Researcher: The target is a DUF3168 domain-containing protein from Streptosporangiales: MQAPVFGDAELVLITWLRDHLGGQVEHVCSELPGPDEYAGLLPIVHVTRLPSPPMANPYALDRARMAVTVHVPSQAAGDPGRPGATALASTVGAAVQTMRGRTVDGITVSTVRDQTGPEIQGSDNEDVVTAGFTCVLLLRPQT

The starting minibinder has 64 residues: SIESMNREEFRKFAREARKNKNFKAGFNRIVLKVAIANLIKPMSEEEKLAKYKKKVAELLKEIL

Modelled complex:
Amino acid sequence: MQAPVFGDAELVLITWLRDHLGGQVEHVCSELPGPDEYAGLLPIVHVTRLPSPPMANPYALDRARMAVTVHVPSQAAGDPGRPGATALASTVGAAVQTMRGRTVDGITVSTVRDQTGPEIQGSDNEDVVTAGFTCVLLLRPQT
Amino acid sequence: SIESMNREEFRKFAREARKNKNFKAGFNRIVLKVAIANLIKPMSEEEKLAKYKKKVAELLKEIL
Repeated sequence: MQAPVFGDAELVLITWLRDHLGGQVEHVCSELPGPDEYAGLLPIVHVTRLPSPPMANPYALDRARMAVTVHVPSQAAGDPGRPGATALASTVGAAVQTMRGRTVDGITVSTVRDQTGPEIQGSDNEDVVTAGFTCVLLLRPQT
Repeated sequence: SIESMNREEFRKFAREARKNKNFKAGFNRIVLKVAIANLIKPMSEEEKLAKYKKKVAELLKEIL
């Protein structure tokens, strides 16, 4: 009997957020769009899995540390800017918390741990404001 | 040289450089990478500026 295969944590989170943010976010992704599409797809939510130690037991839960960033047009570009980035990041964070105990594409999210509060991530890009947080998803293995 | 720029000089440089589409695409990725790095381990404003300068210098070498 083979060891269980763990699901794609980025896809799980992206799928959940696409389903639960409605029209508040134009684009949820693991790779940023190209320069011709970027501005037209804001607000953007980007999701990535952070490096973590290998699991000692492949039959245990997958512990996926995630970074989530939101990117919104800046106030200098005539949009809500920093208050909008913080509000959207908070909304995204609340949506992540609702994943607990839910199943996404056959993958059960046992819990969400260690979610940080959203923080503005300051940048030298005048056109975009970025805010973000990290969290840990505990995923049951696929069978 | 990029490394000798103060914050204001760097902002003006990056603003002008972002008019080039290839630089703009790379710069959007730098913003993301620095944001993720800061989420993992918070950096001072001076540390962030240094990281931006280094990544921008690398980007310019790649797009020549």

Where do they meet?

Modeller: Binder helix 2 lies across the target's strands and neighbouring loops. Arginines on helix 1 face an acidic target loop carrying D124, E126 and D127, while helix 3 touches target S123. The structures are generated by a model, and binding effects are predicted from them rather than measured.

Researcher: What does N28F+L39G do? Binder N28 touches target Y38 and hydrogen-bonds to N125, while L39 rests on target Q121, G132 and F133.

Modeller: This mutant is predicted to bind far worse, with no reliable placement on the target. Glycine probably sacrifices packing and helix stability, and phenylalanine may be too bulky.

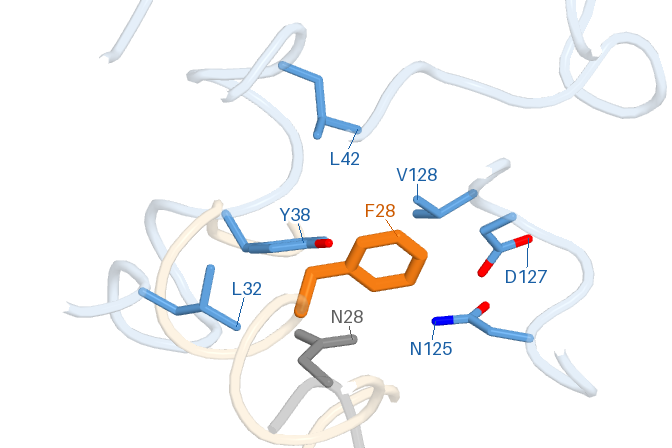
N28F is overlaid on the earlier pose near target Y38 and N125, with the old side chain gray, the new one orange and target residues blue. Dashes in these pictures mark polar contacts in a single prediction; a bond that most other predictions lack is treated as absent in the text.

Researcher: And R11L+R15Y? These arginines form salt bridges with target D124 and E126, respectively.

Modeller: The modelled interface deteriorates sharply, leaving the binder's position uncertain. Neutral replacements presumably cannot complement the acidic loop.

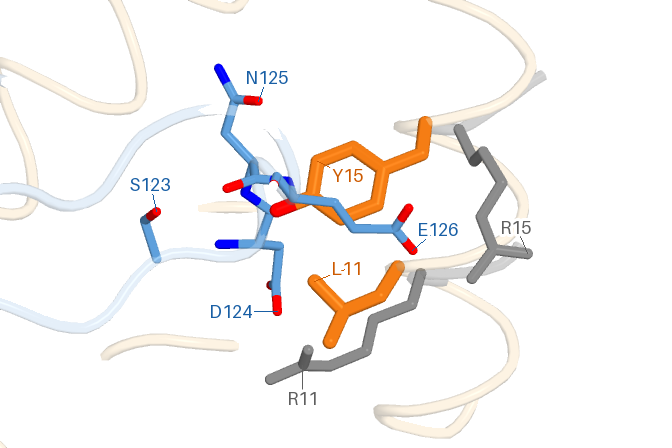
R11L+R15Y is overlaid on the earlier pose beside target D124 and E126.

Researcher: What about A25G+Y52F, where A25 touches target P35 and Y52 touches target S123?

Modeller: It is predicted to destabilize the complex greatly, and no clear arrangement emerges. Glycine may loosen helix 2, or the tyrosine hydroxyl may matter.

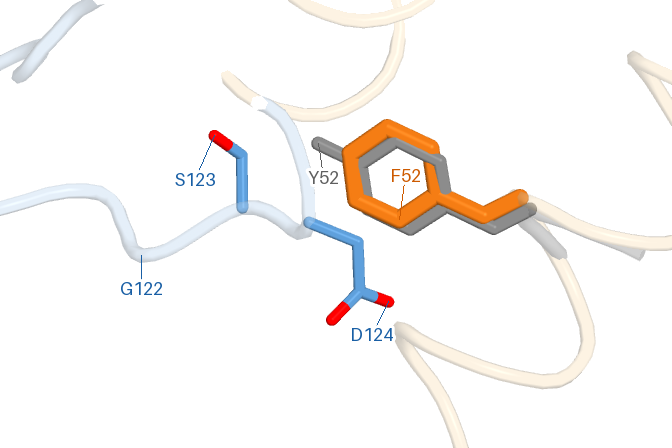
Y52F is shown near target G122, S123 and D124.

Researcher: L39M+Y52F pairs that tyrosine swap with a change to the leucine over target Q121, G132 and F133. What follows?

Modeller: Predicted binding is much worse, without a dependable pose. Flexible methionine may fit less snugly than leucine. Y52F is a shared suspect, but neither mutant isolates it.

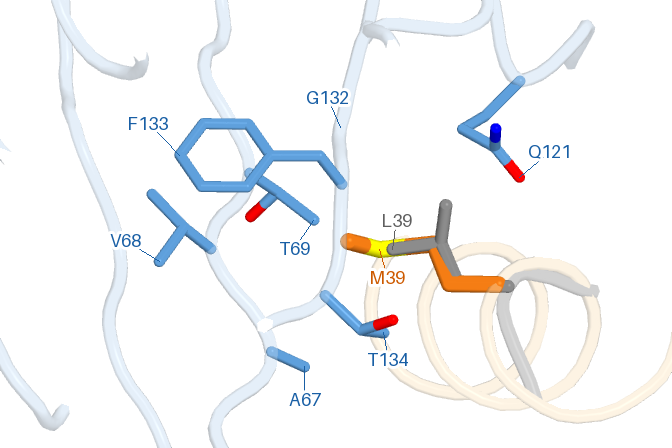
L39M is overlaid on the earlier pose near target Q121, G132 and F133.

Researcher: How does A25F+R29Y fare? A25 sits against target P35, and R29 only grazes target L32.

Modeller: The modelled interface deteriorates severely, and its contacts are uncertain. Two aromatic rings may crowd this target loop.

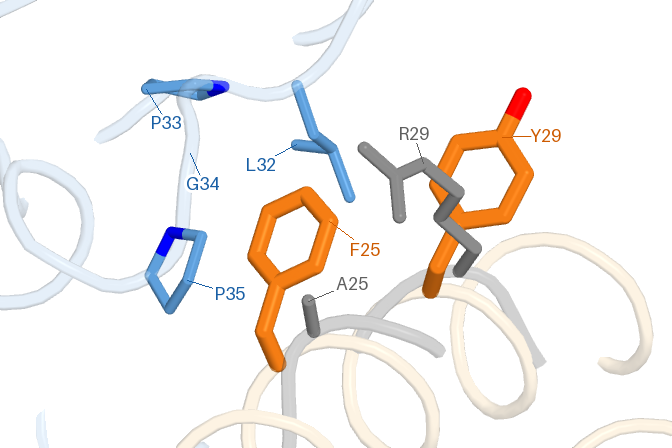
A25F+R29Y appears beside target L32 through P35.

Researcher: In K21L+A35H, the lysine touches target P35 and forms a salt bridge with D36, while the alanine meets target Q121. What happens?

Modeller: The mutant is predicted to bind far worse and cannot be placed reliably. Losing the charge pair could hurt, as could squeezing histidine into an alanine's space.

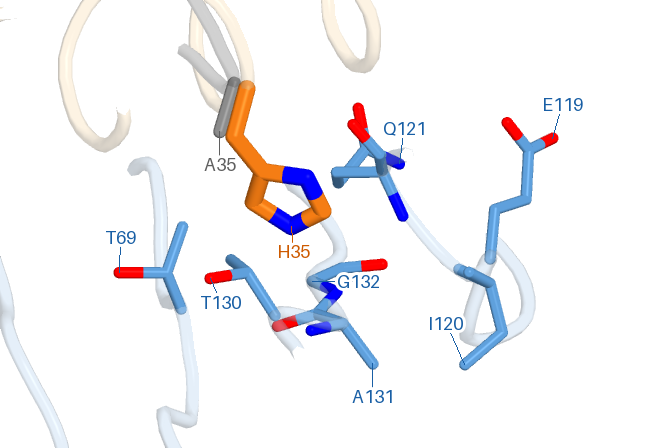
A35H is overlaid on the earlier pose near target T69, Q121 and T130.

Researcher: What of F27K+N38S? F27 lies against target D124 and N125, and N38 hydrogen-bonds to target Q121.

Modeller: Strong destabilization is predicted, with no settled pose. Despite the nearby acid, lysine may be a poor substitute for the ring's broad surface, and serine may not reach target Q121.

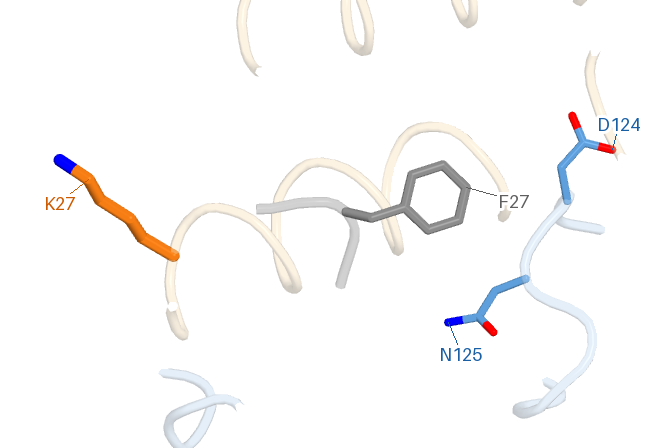
F27K is overlaid on the earlier pose beside target D124 and N125.

Researcher: And R11Y+L32K? R11 pairs with target D124, while binder L32 contacts the target's L32, H46 and T69.

Modeller: Binding is predicted to be much worse, and the geometry is unresolved. Plausibly, the swaps remove a useful charge at the loop and partly bury another against the strands.

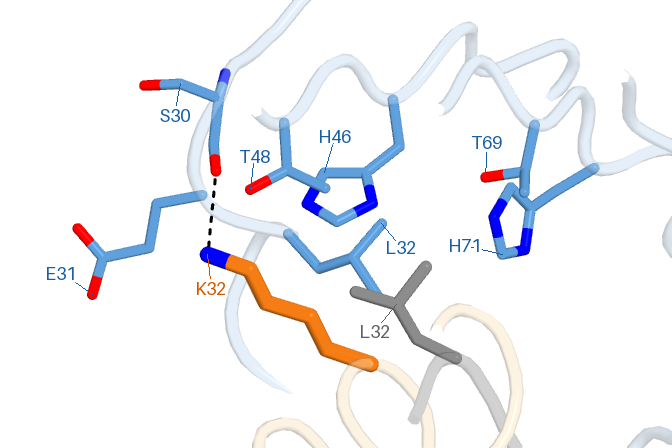
Binder L32K is shown near target L32, H46 and T69.

Researcher: R7K+N28L changes an arginine that brushes target D124 and the asparagine beside target Y38 and N125. What is the result?

Modeller: The modelled interface deteriorates greatly, leaving no trustworthy contacts to explain why. R7K keeps its charge, so leucine's shape may be the problem, though either swap could contribute.

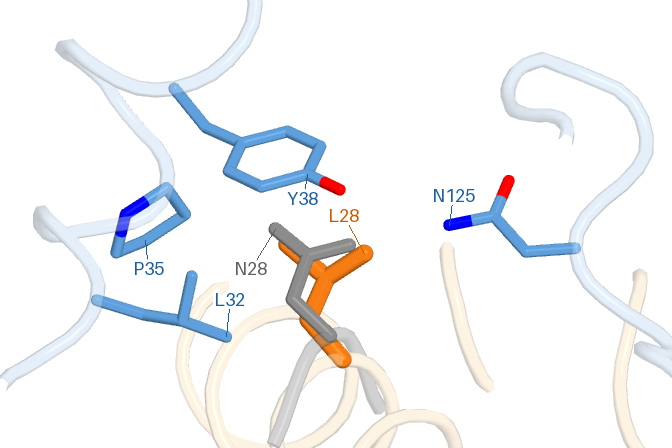
N28L appears near target Y38 and N125.

Researcher: What about A25T+L32Y, at the alanine on target P35 and the leucine on target L32, H46 and T69?

Modeller: It is predicted to bind far worse, with no convincing placement. Both side chains grow, perhaps preventing helix 2 from seating.

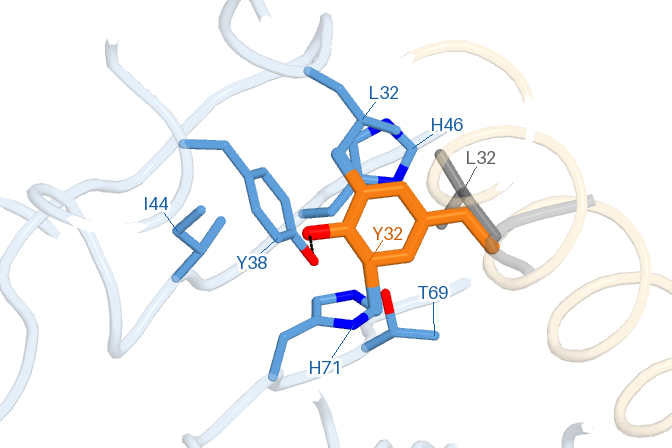
Binder L32Y is shown near target H46, T69 and H71.

Researcher: L32A+I40V changes that same leucine and the isoleucine touching target L50. How does it fare?

Modeller: This mutant is predicted to bind better and replaces the start as the working design. A32 only skims target L32, H46 and H71, V40 still meets target L50, and binder I36 gains contact with target T48. Smaller side chains may let the helix settle more comfortably, although neither swap can be credited alone.

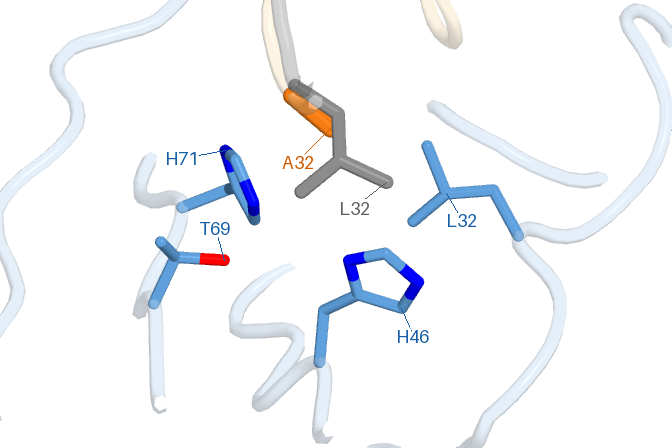
Binder L32A is shown near target L32, H46, T69 and H71.

Researcher: On that background, what does R18E+K21I do? R18 forms a salt bridge with target D127, and K21 pairs with target D36 while touching P35.

Modeller: The pair is predicted to destabilize the complex severely, and the pose becomes uncertain. Glutamate probably repels the acidic loop, while isoleucine cannot form a salt bridge.

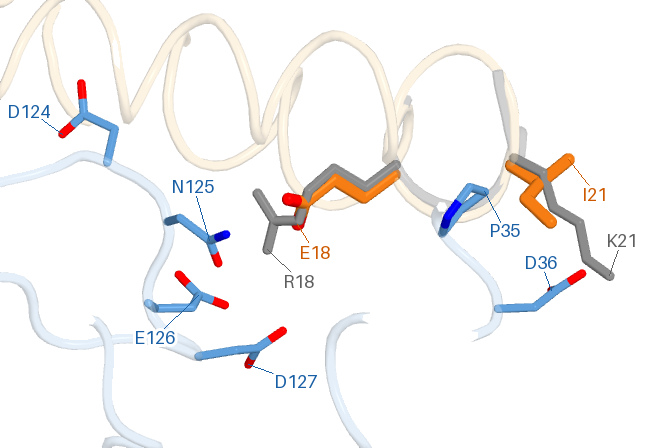
R18E+K21I is overlaid on the earlier pose near target P35, D36 and D127.

Researcher: And A25Y+A35N, at the alanines against target P35 and Q121?

Modeller: Predicted binding is far worse. Y25 spreads over target P33, G34 and P35, and N35 still touches target Q121. However, binder R7 loses a salt bridge to target D124, F10 loses its packing there, and F27 parts from target N125. The added bulk seems to shift the binder off the acidic loop, so extra local contact may come at a distant cost.

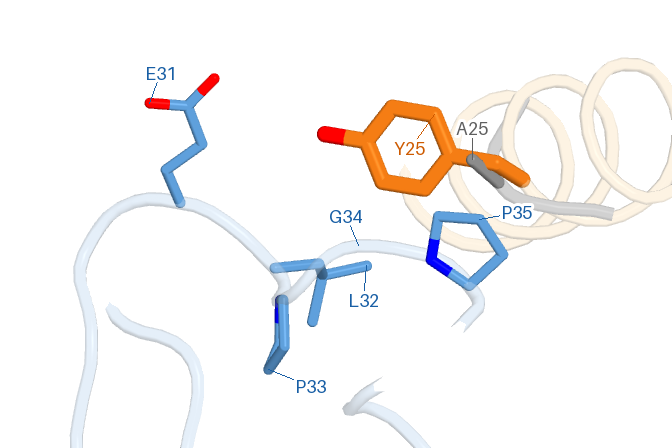
A25Y appears beside target P33, G34 and P35.

Researcher: What happens with K24E+L39F? K24 touches target P35, and L39 covers target Q121, G132 and F133.

Modeller: The modelled interface deteriorates drastically, with no clear docking arrangement. Phenylalanine may overfill the leucine's site, and glutamate may be unwelcome near target D36.

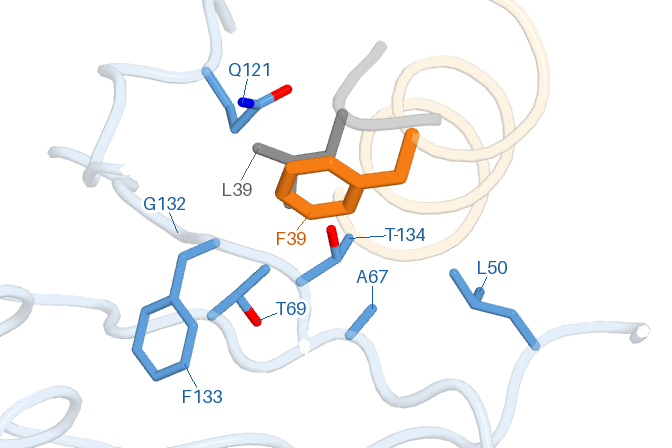
L39F is shown near target Q121, G132 and F133.

Researcher: How about A32P+I36E? A32 lightly contacts target L32, H46 and H71, while I36 rests on target T48 and A67.

Modeller: The mutant is predicted to bind much worse, and its position is undetermined. Proline likely distorts helix 2, while glutamate puts charge where a hydrophobic side chain meets the strands.

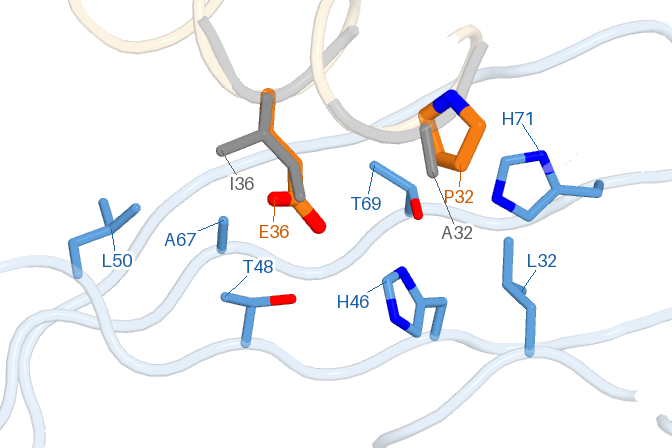
A32P+I36E is overlaid on the earlier pose near target H46, T48 and A67.

Researcher: What does N28V+V31T do? N28 touches target Y38 and hydrogen-bonds to N125, and V31 lies against target S123.

Modeller: The modelled interface improves, and both swaps join the working design. V28 keeps the contact with target Y38, while T31 touches and hydrogen-bonds to target N125. Binder R18 gains packing against target D127, and R29 meets target L32 and hydrogen-bonds to the P33 backbone, though R11 loses its packing on target D124. The swaps may cooperate, with threonine taking over the asparagine's polar role.

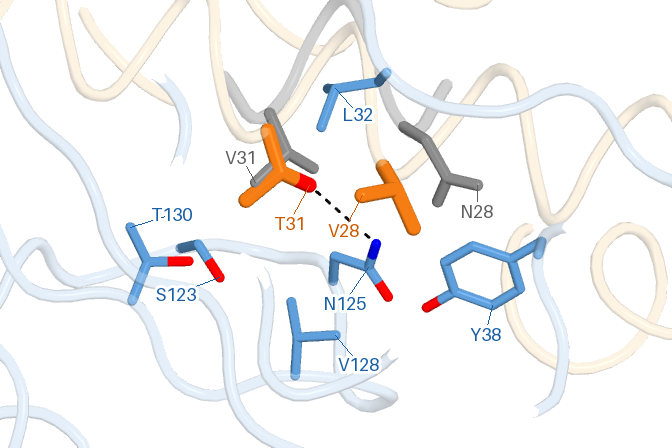
N28V+V31T appears near target Y38, S123 and N125.

Researcher: And R29T+A35N? R29 now engages target L32 and the P33 backbone, while A35 touches target Q121.

Modeller: A large destabilization is predicted, without a credible pose. Threonine is probably too short to replace arginine's contacts, and asparagine may crowd position 35.

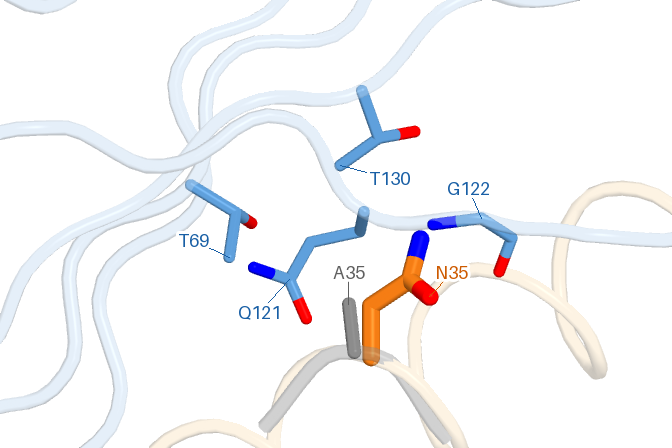
A35N is shown near target T69, Q121 and T130.

Researcher: What about R11F+K21N? Here R11 forms salt bridges with target D124 and E126 and hydrogen-bonds to the S123 backbone, while K21 touches target P35.

Modeller: It is predicted to bind far worse, and no placement is reliable. Phenylalanine cannot reproduce that polar network, a likely cause, though K21N may contribute.

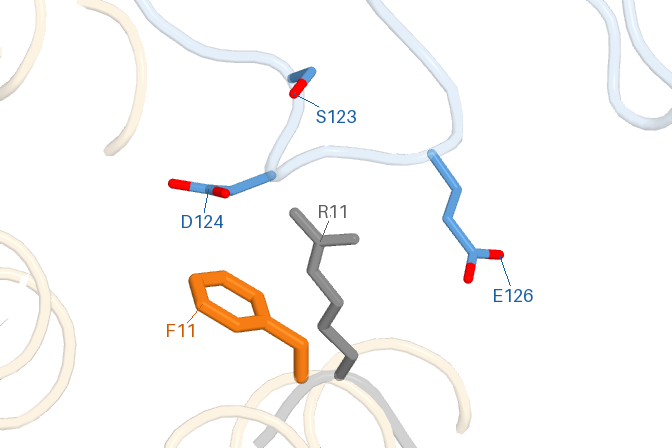
R11F appears beside target S123, D124 and E126.

Researcher: Which design comes out best overall?

Modeller: The one carrying N28V+V31T+L32A+I40V, which has a confidently modelled interface and is predicted to bind better than the start: SIESMNREEFRKFAREARKNKNFKAGFVRITAKVAIANLVKPMSEEEKLAKYKKKVAELLKEIL

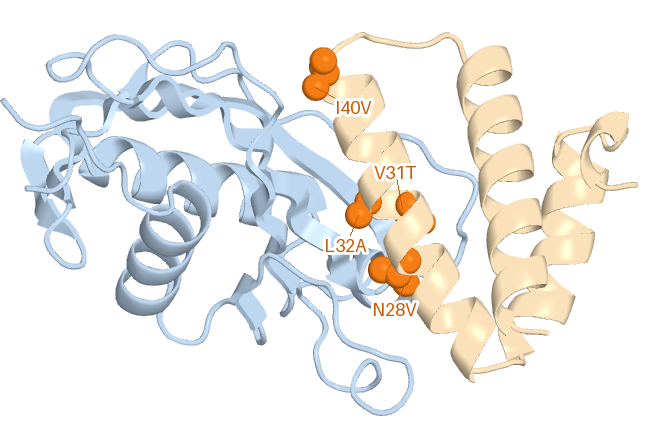
The final complex shows the target in pale blue and the binder in pale orange, with side chains that differ from the start as orange spheres.

Researcher: So what does this target want from a binder?

Modeller: The predictions favor arginines at binder positions 7, 11, 15 and 18, facing target D124, E126 and D127, with aromatic F10, F27 and Y52 against the same loop. On helix 2, they favor hydrogen-bonding side chains at 29, 31 and 38, reaching the target's P33 backbone, N125 and Q121, respectively. Aliphatic V28, I36, L39 and V40 supply packing, while small alanines suit 25, 32 and 35.

They disfavor neutralizing or reversing the positive charges, adding bulk at those alanines, placing charge against the strands, and putting glycine or proline in helix 2. Because every mutant carries two swaps, these preferences for individual positions remain inferences.